# Side-chain replacements in a minibinder against DbpA

The starting design is an 85-residue, three-helix minibinder directed at the DNA-binding protein DbpA (conserved dbpA homolog).

Target sequence: MQKLQNTEKILIILSHGCATLERLEEKTGIPREELLVYLTRLYNRGLIYRKWQKYGGKKFREYCLKNRDEILR

Starting design: SVLDRKIDALLNRAENLLAKASDLAKRVGGEATKVKNRILRLVFKLMDLENEKNARRAARKHRDYVREFNRLRAIYERLAAEANQ

Along binder helix 1, Asp4, Asp8, Leu11, Asn12 and Glu15 face target strands bearing Arg50, Trp52, Lys59, Arg61 and Tyr63. Binder Leu18, Ala19, Ser22 and Asp23 meet the target's helical stretch from Leu36 to Arg41. Binder helix 2 runs back across this surface, from target Glu33 to Lys59, while helix 3 stays clear.

All structures and effects on binding described here are model predictions, untested by experiment. Each step alters the current lead, initially the starting design.

## Step 1: D8Y

D8Y, in helix 1, gives a large predicted loss. Aspartate hydrogen-bonds to target Trp52 and forms a salt bridge with Arg61. Tyrosine rests against both and hydrogen-bonds to the target's Arg50 backbone, but gives up the salt bridge. Binder Leu11 and Glu50 also lose touch with target Trp52, suggesting that the new side chain disturbs its neighbours. The starting design is retained.

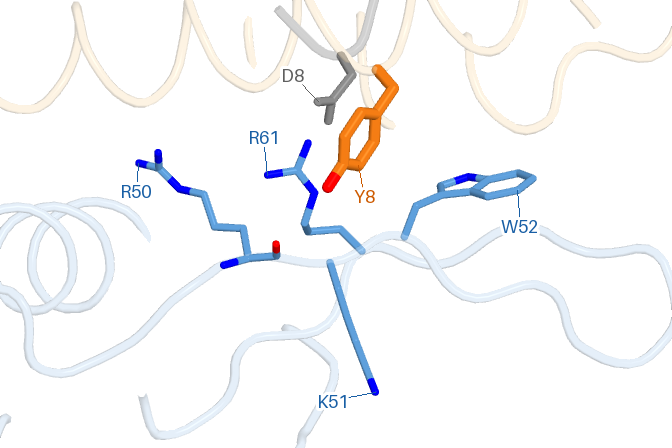
D8Y, with the old side chain gray, the new one orange, and target Arg50, Lys51, Trp52 and Arg61 blue. Only one of the repeated predictions is pictured each time, with dashes for its possible hydrogen bonds; some don't hold up in repeat predictions, and the text doesn't count them.

## Step 2: L18H

L18H, further along helix 1, gives a large predicted gain. Leucine lies against target Leu36 and Val37, whereas histidine meets Glu33. Binder Lys36 now forms a salt bridge with that glutamate, and binder Phe44 reaches target Leu21. A polar ring plausibly suits the acidic neighbour and lets helix 2 settle more favorably. This variant becomes the current lead.

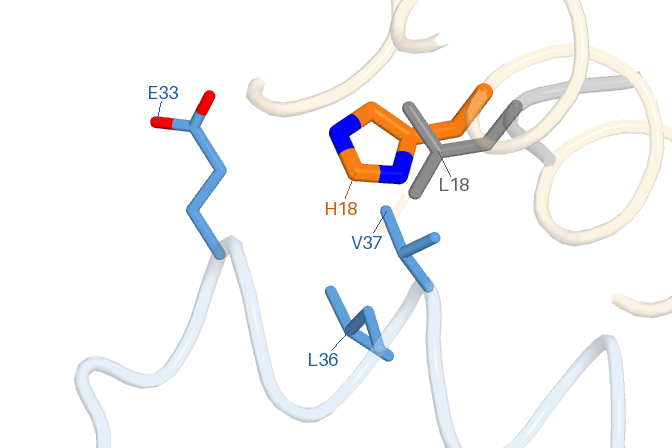
L18H beside target Glu33, Leu36 and Val37.

## Step 3: A58K

A58K leaves predicted binding essentially unchanged. Neither side chain makes lasting contact with the target from this site in helix 3, so the added charge probably has no partner there. Ala58 stays.

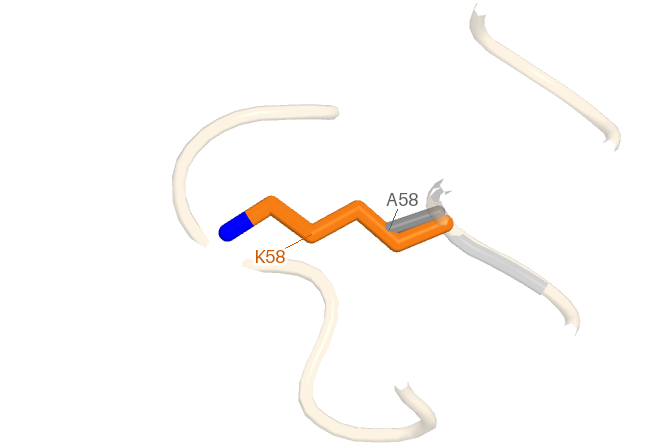
A58K, with no target residue near enough to show.

## Step 4: L11A

With L11A in helix 1 comes a predicted loss. Leucine fits against target Trp52 and Arg61, while alanine only grazes the arginine. A methyl group is probably too short to cover the tryptophan ring and the arginine's hydrocarbon stem, and Leu11 is kept.

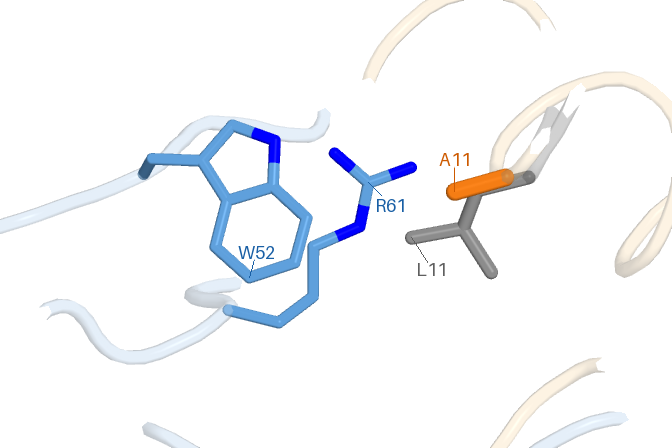
L11A beside target Trp52 and Arg61.

## Step 5: E15S

The replacement E15S, midway along helix 1, produces a predicted loss. Glutamate forms salt bridges with target Arg50 and Arg61 and a hydrogen bond with Tyr63. Serine merely brushes target Thr40, apparently lacking the length and charge to sustain that network. Glu15 remains.

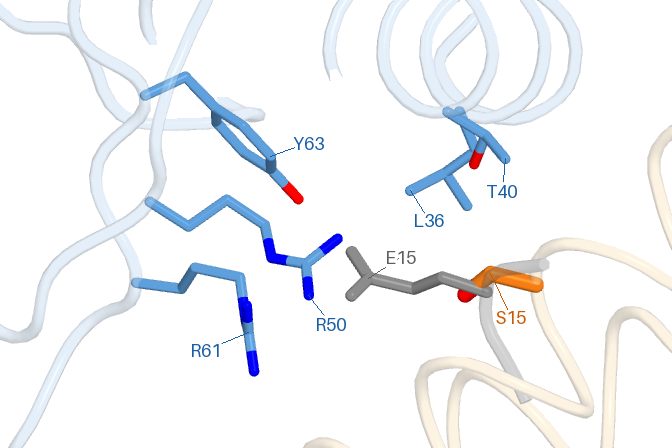
E15S with target Thr40, Arg50, Arg61 and Tyr63.

## Step 6: D8L

D8L results in a predicted loss and is set aside. Leucine cannot reproduce aspartate's hydrogen bond to target Trp52 or its salt bridge with Arg61, and it hardly reaches either residue. Binder Leu11 and Asn12 also disengage from target Arg61. Polar contacts seem to be surrendered with little packing in return.

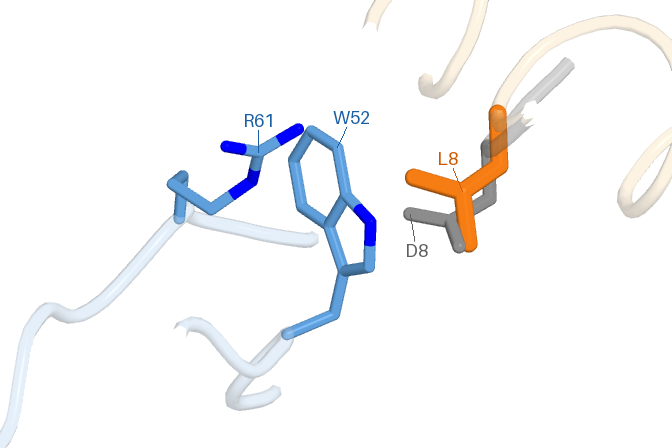
D8L beside target Trp52 and Arg61.

## Step 7: L40K

L40K, in helix 2, makes no appreciable difference to the prediction. Lysine leans on target Glu33 as leucine does, presumably through its hydrocarbon stem, but forms no salt bridge. Placing opposite charges close together does not guarantee a benefit. The current lead keeps Leu40.

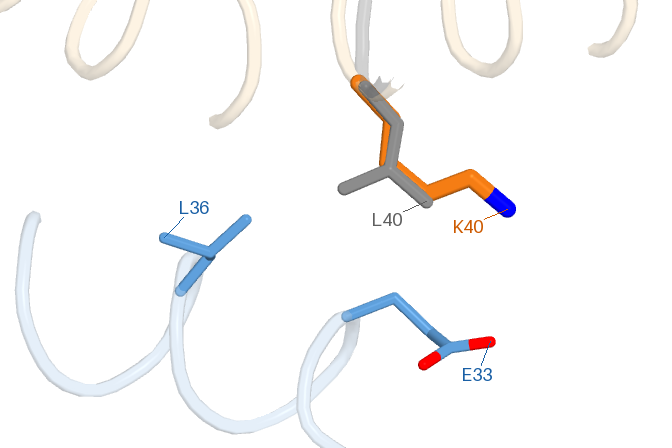
L40K beside target Glu33 and Leu36.

## Step 8: D4S

Predicted binding holds level with D4S, near the start of helix 1. Serine abandons the salt bridge to target Lys59, but binder Glu50 pairs with that lysine instead, which may compensate. The replacement is not carried forward.

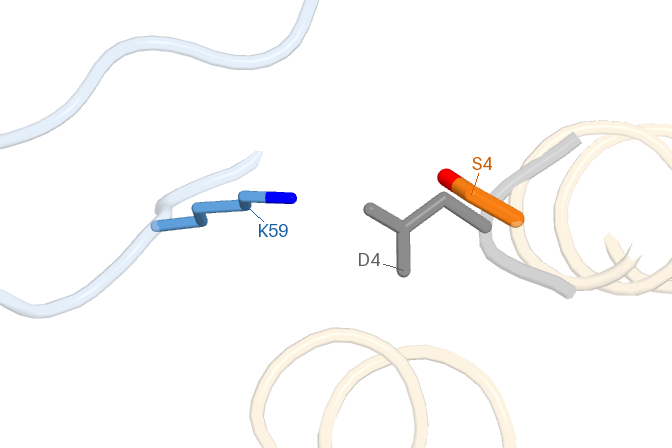
D4S near target Lys59.

## Step 9: D8F

D8F brings neither a predicted gain nor a loss. Aspartate's polar contacts disappear, and the phenyl ring lies along target Arg50, Lys51 and Trp52. This broad packing, which leucine does not achieve, may repay their cost. Asp8 stays in the current lead.

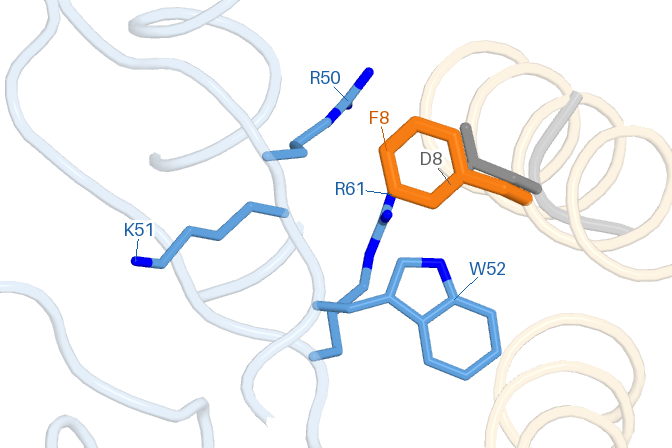
D8F with target Arg50, Lys51, Trp52 and Arg61.

## Step 10: D8Y

D8Y, now in the presence of binder His18, again gives a large predicted loss and is dropped. Tyrosine trades aspartate's polar contacts for a hydrogen bond to the target's Arg50 backbone and packing against Trp52 and Arg61. Binder Phe44 also parts from target Leu21. Because phenylalanine is tolerated, ring size alone is an unlikely cause. The hydroxyl may hold the ring in a position that unsettles the wider interface.

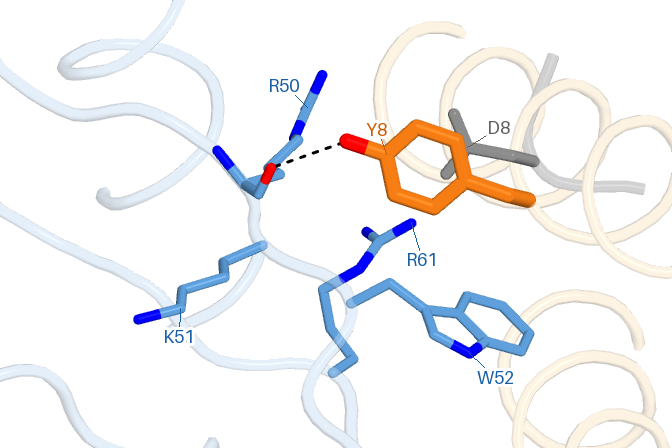
D8Y with target Arg50, Lys51, Trp52 and Arg61.

## Step 11: E15R

E15R leads to a large predicted loss, so Glu15 is retained. The variant cannot be placed reliably on the target, leaving its contacts unknown. Repulsion is a likely cause, since a positive side chain replaces the partner of target Arg50 and Arg61.

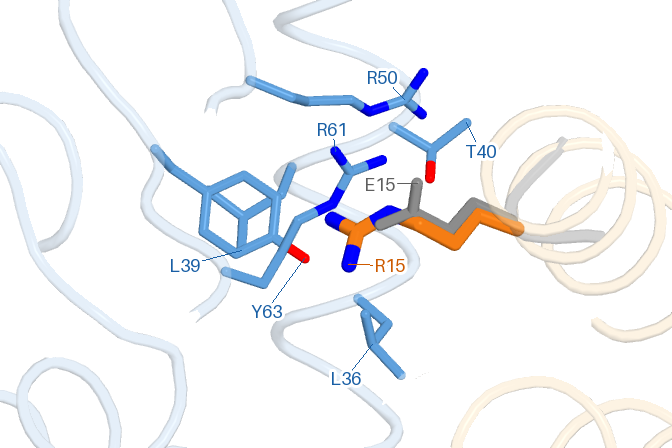
E15R laid onto the earlier design's pose, near target Arg50, Arg61 and Tyr63.

## Step 12: R73K

The helix 3 replacement R73K is predicted to be neutral. It preserves the positive charge at a site where neither residue steadily engages the target. The current lead stands.

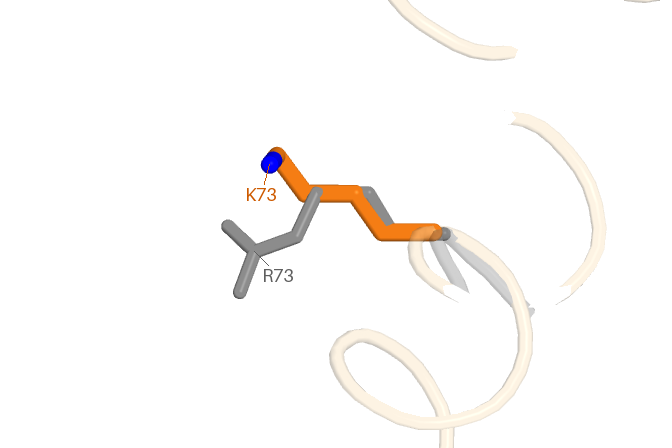
R73K, with no target residue close enough to draw.

## Step 13: A19T

A19T, in helix 1, has little predicted effect. Alanine and threonine both sit against target Thr40, and the other contacts are unchanged. The site seems to accept a slightly larger side chain without rewarding it, and Ala19 stays.

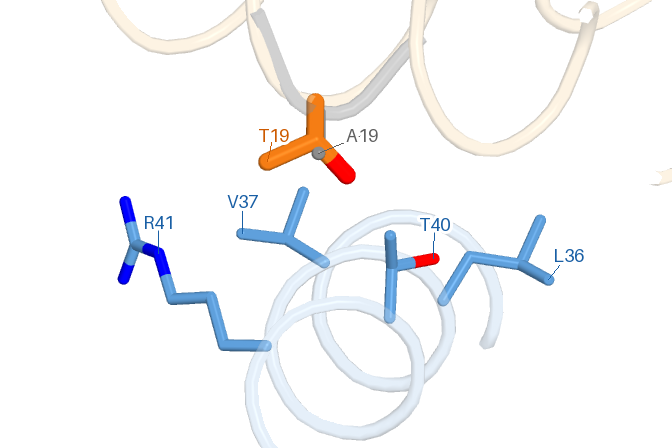
A19T with target Leu36, Val37, Thr40 and Arg41.

## Step 14: E15N

For E15N the outcome is a predicted loss. Asparagine settles against target Thr40 and gives up glutamate's links to Arg50, Arg61 and Tyr63. Binder Asp8 and Glu50 find new pairings with those arginines, apparently without making up the difference. As with serine, polarity alone seems insufficient, and Glu15 is kept.

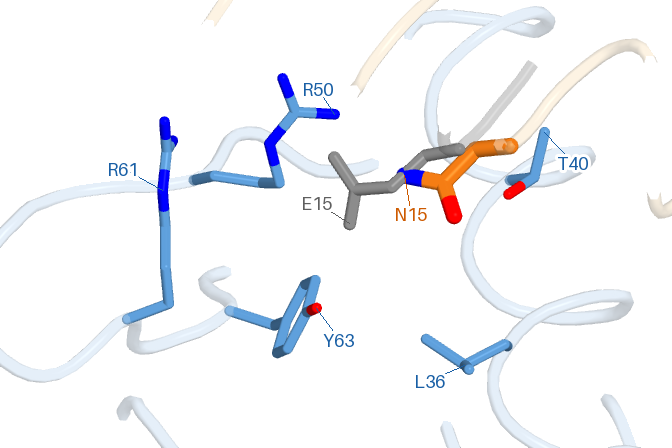
E15N with target Thr40, Arg50, Arg61 and Tyr63.

## Step 15: E50M

E50M, in helix 2, yields a predicted gain. Going into this step, glutamate lies against target Trp52 and Lys59 without a salt bridge. Methionine touches the same residues, so the contacts alone do not explain the result. A flexible nonpolar chain may cover the ring and the lysine stem without the cost of stripping water from a carboxylate. The variant, carrying His18 and Met50, becomes the current lead.

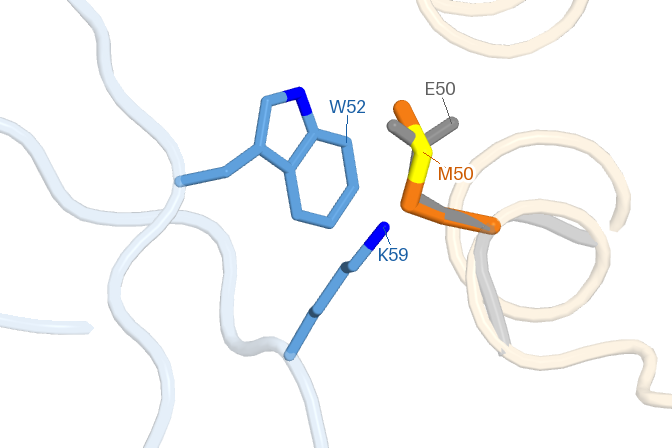
E50M beside target Trp52 and Lys59.

## Step 16: E15K

E15K causes a large predicted loss and is discarded. No dependable bound arrangement emerges, so new contacts cannot be assigned. As with arginine, the charge reversal probably turns attraction to target Arg50 and Arg61 into repulsion.

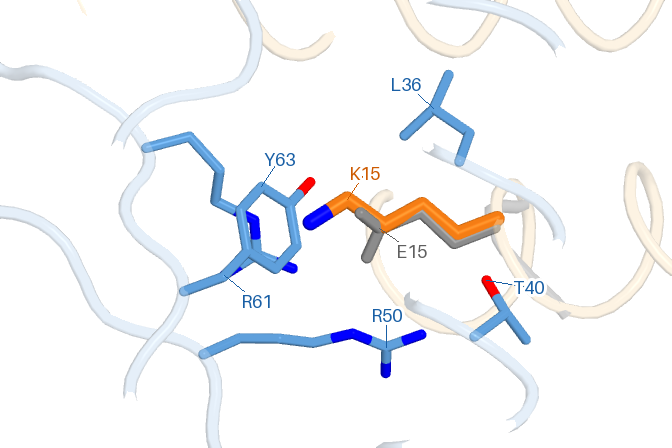
E15K laid onto the earlier design's pose, near target Arg50, Arg61 and Tyr63.

## Step 17: N12E

After N12E in helix 1, predicted binding is about the same. Asparagine hydrogen-bonds to target Arg50 and Arg61, whereas glutamate forms a salt bridge with target Arg50 and a hydrogen bond with Tyr43. Binder Asp8 meanwhile loses its salt bridge to target Arg61, so the changes may cancel. Asn12 remains.

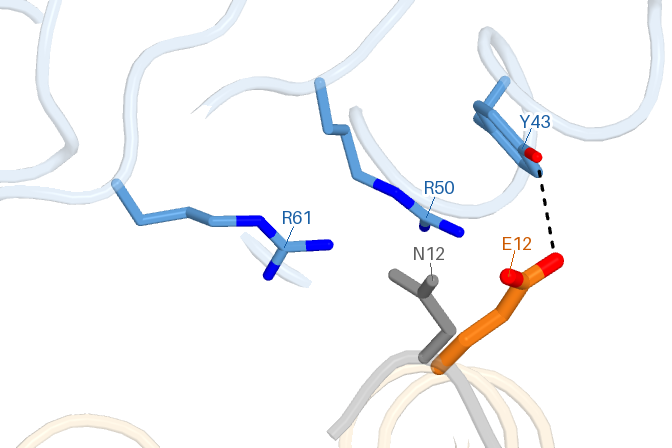
N12E with target Tyr43, Arg50 and Arg61.

## Step 18: D23L

D23L, late in helix 1, scarcely moves the prediction. The salt bridge with target Arg41 gives way to a glancing contact, suggesting that this ion pair contributes little overall. Asp23 is retained.

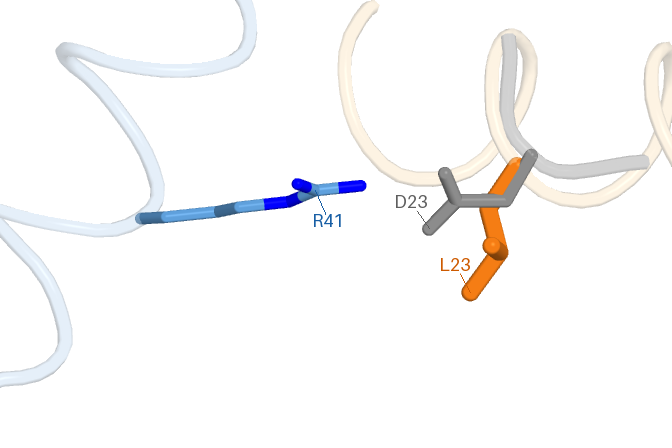
D23L near target Arg41.

## The final design and what the target favors

The best design of the series combines L18H and E50M. It shows a large predicted gain over the start, and its interface is modelled with confidence.

Final design: SVLDRKIDALLNRAENLHAKASDLAKRVGGEATKVKNRILRLVFKLMDLMNEKNARRAARKHRDYVREFNRLRAIYERLAAEANQ

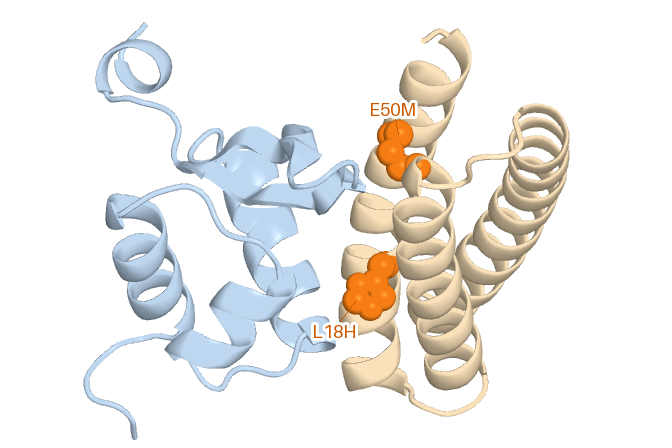
The final complex, with the target pale blue, the binder pale orange, and the side chains changed by L18H and E50M as orange spheres.

Against the target's basic strands, the predictions favor glutamate at binder position 15, where it reaches target Arg50, Arg61 and Tyr63. Shorter neutral residues there give predicted losses, and positive ones give large losses. Around target Trp52, they favor substantial nonpolar side chains, namely binder Leu11 and Met50. Binder position 8 accepts aspartate or phenylalanine, but leucine and especially tyrosine are disfavored, as is alanine at position 11.

On the target's helical surface, the predictions favor histidine over leucine at binder position 18. It joins binder Lys36 at target Glu33, while binder Phe44 covers target Leu21, Arg32 and Leu36. The replacements tried at binder positions 4, 12, 19, 23 and 40, and in helix 3, make little predicted difference.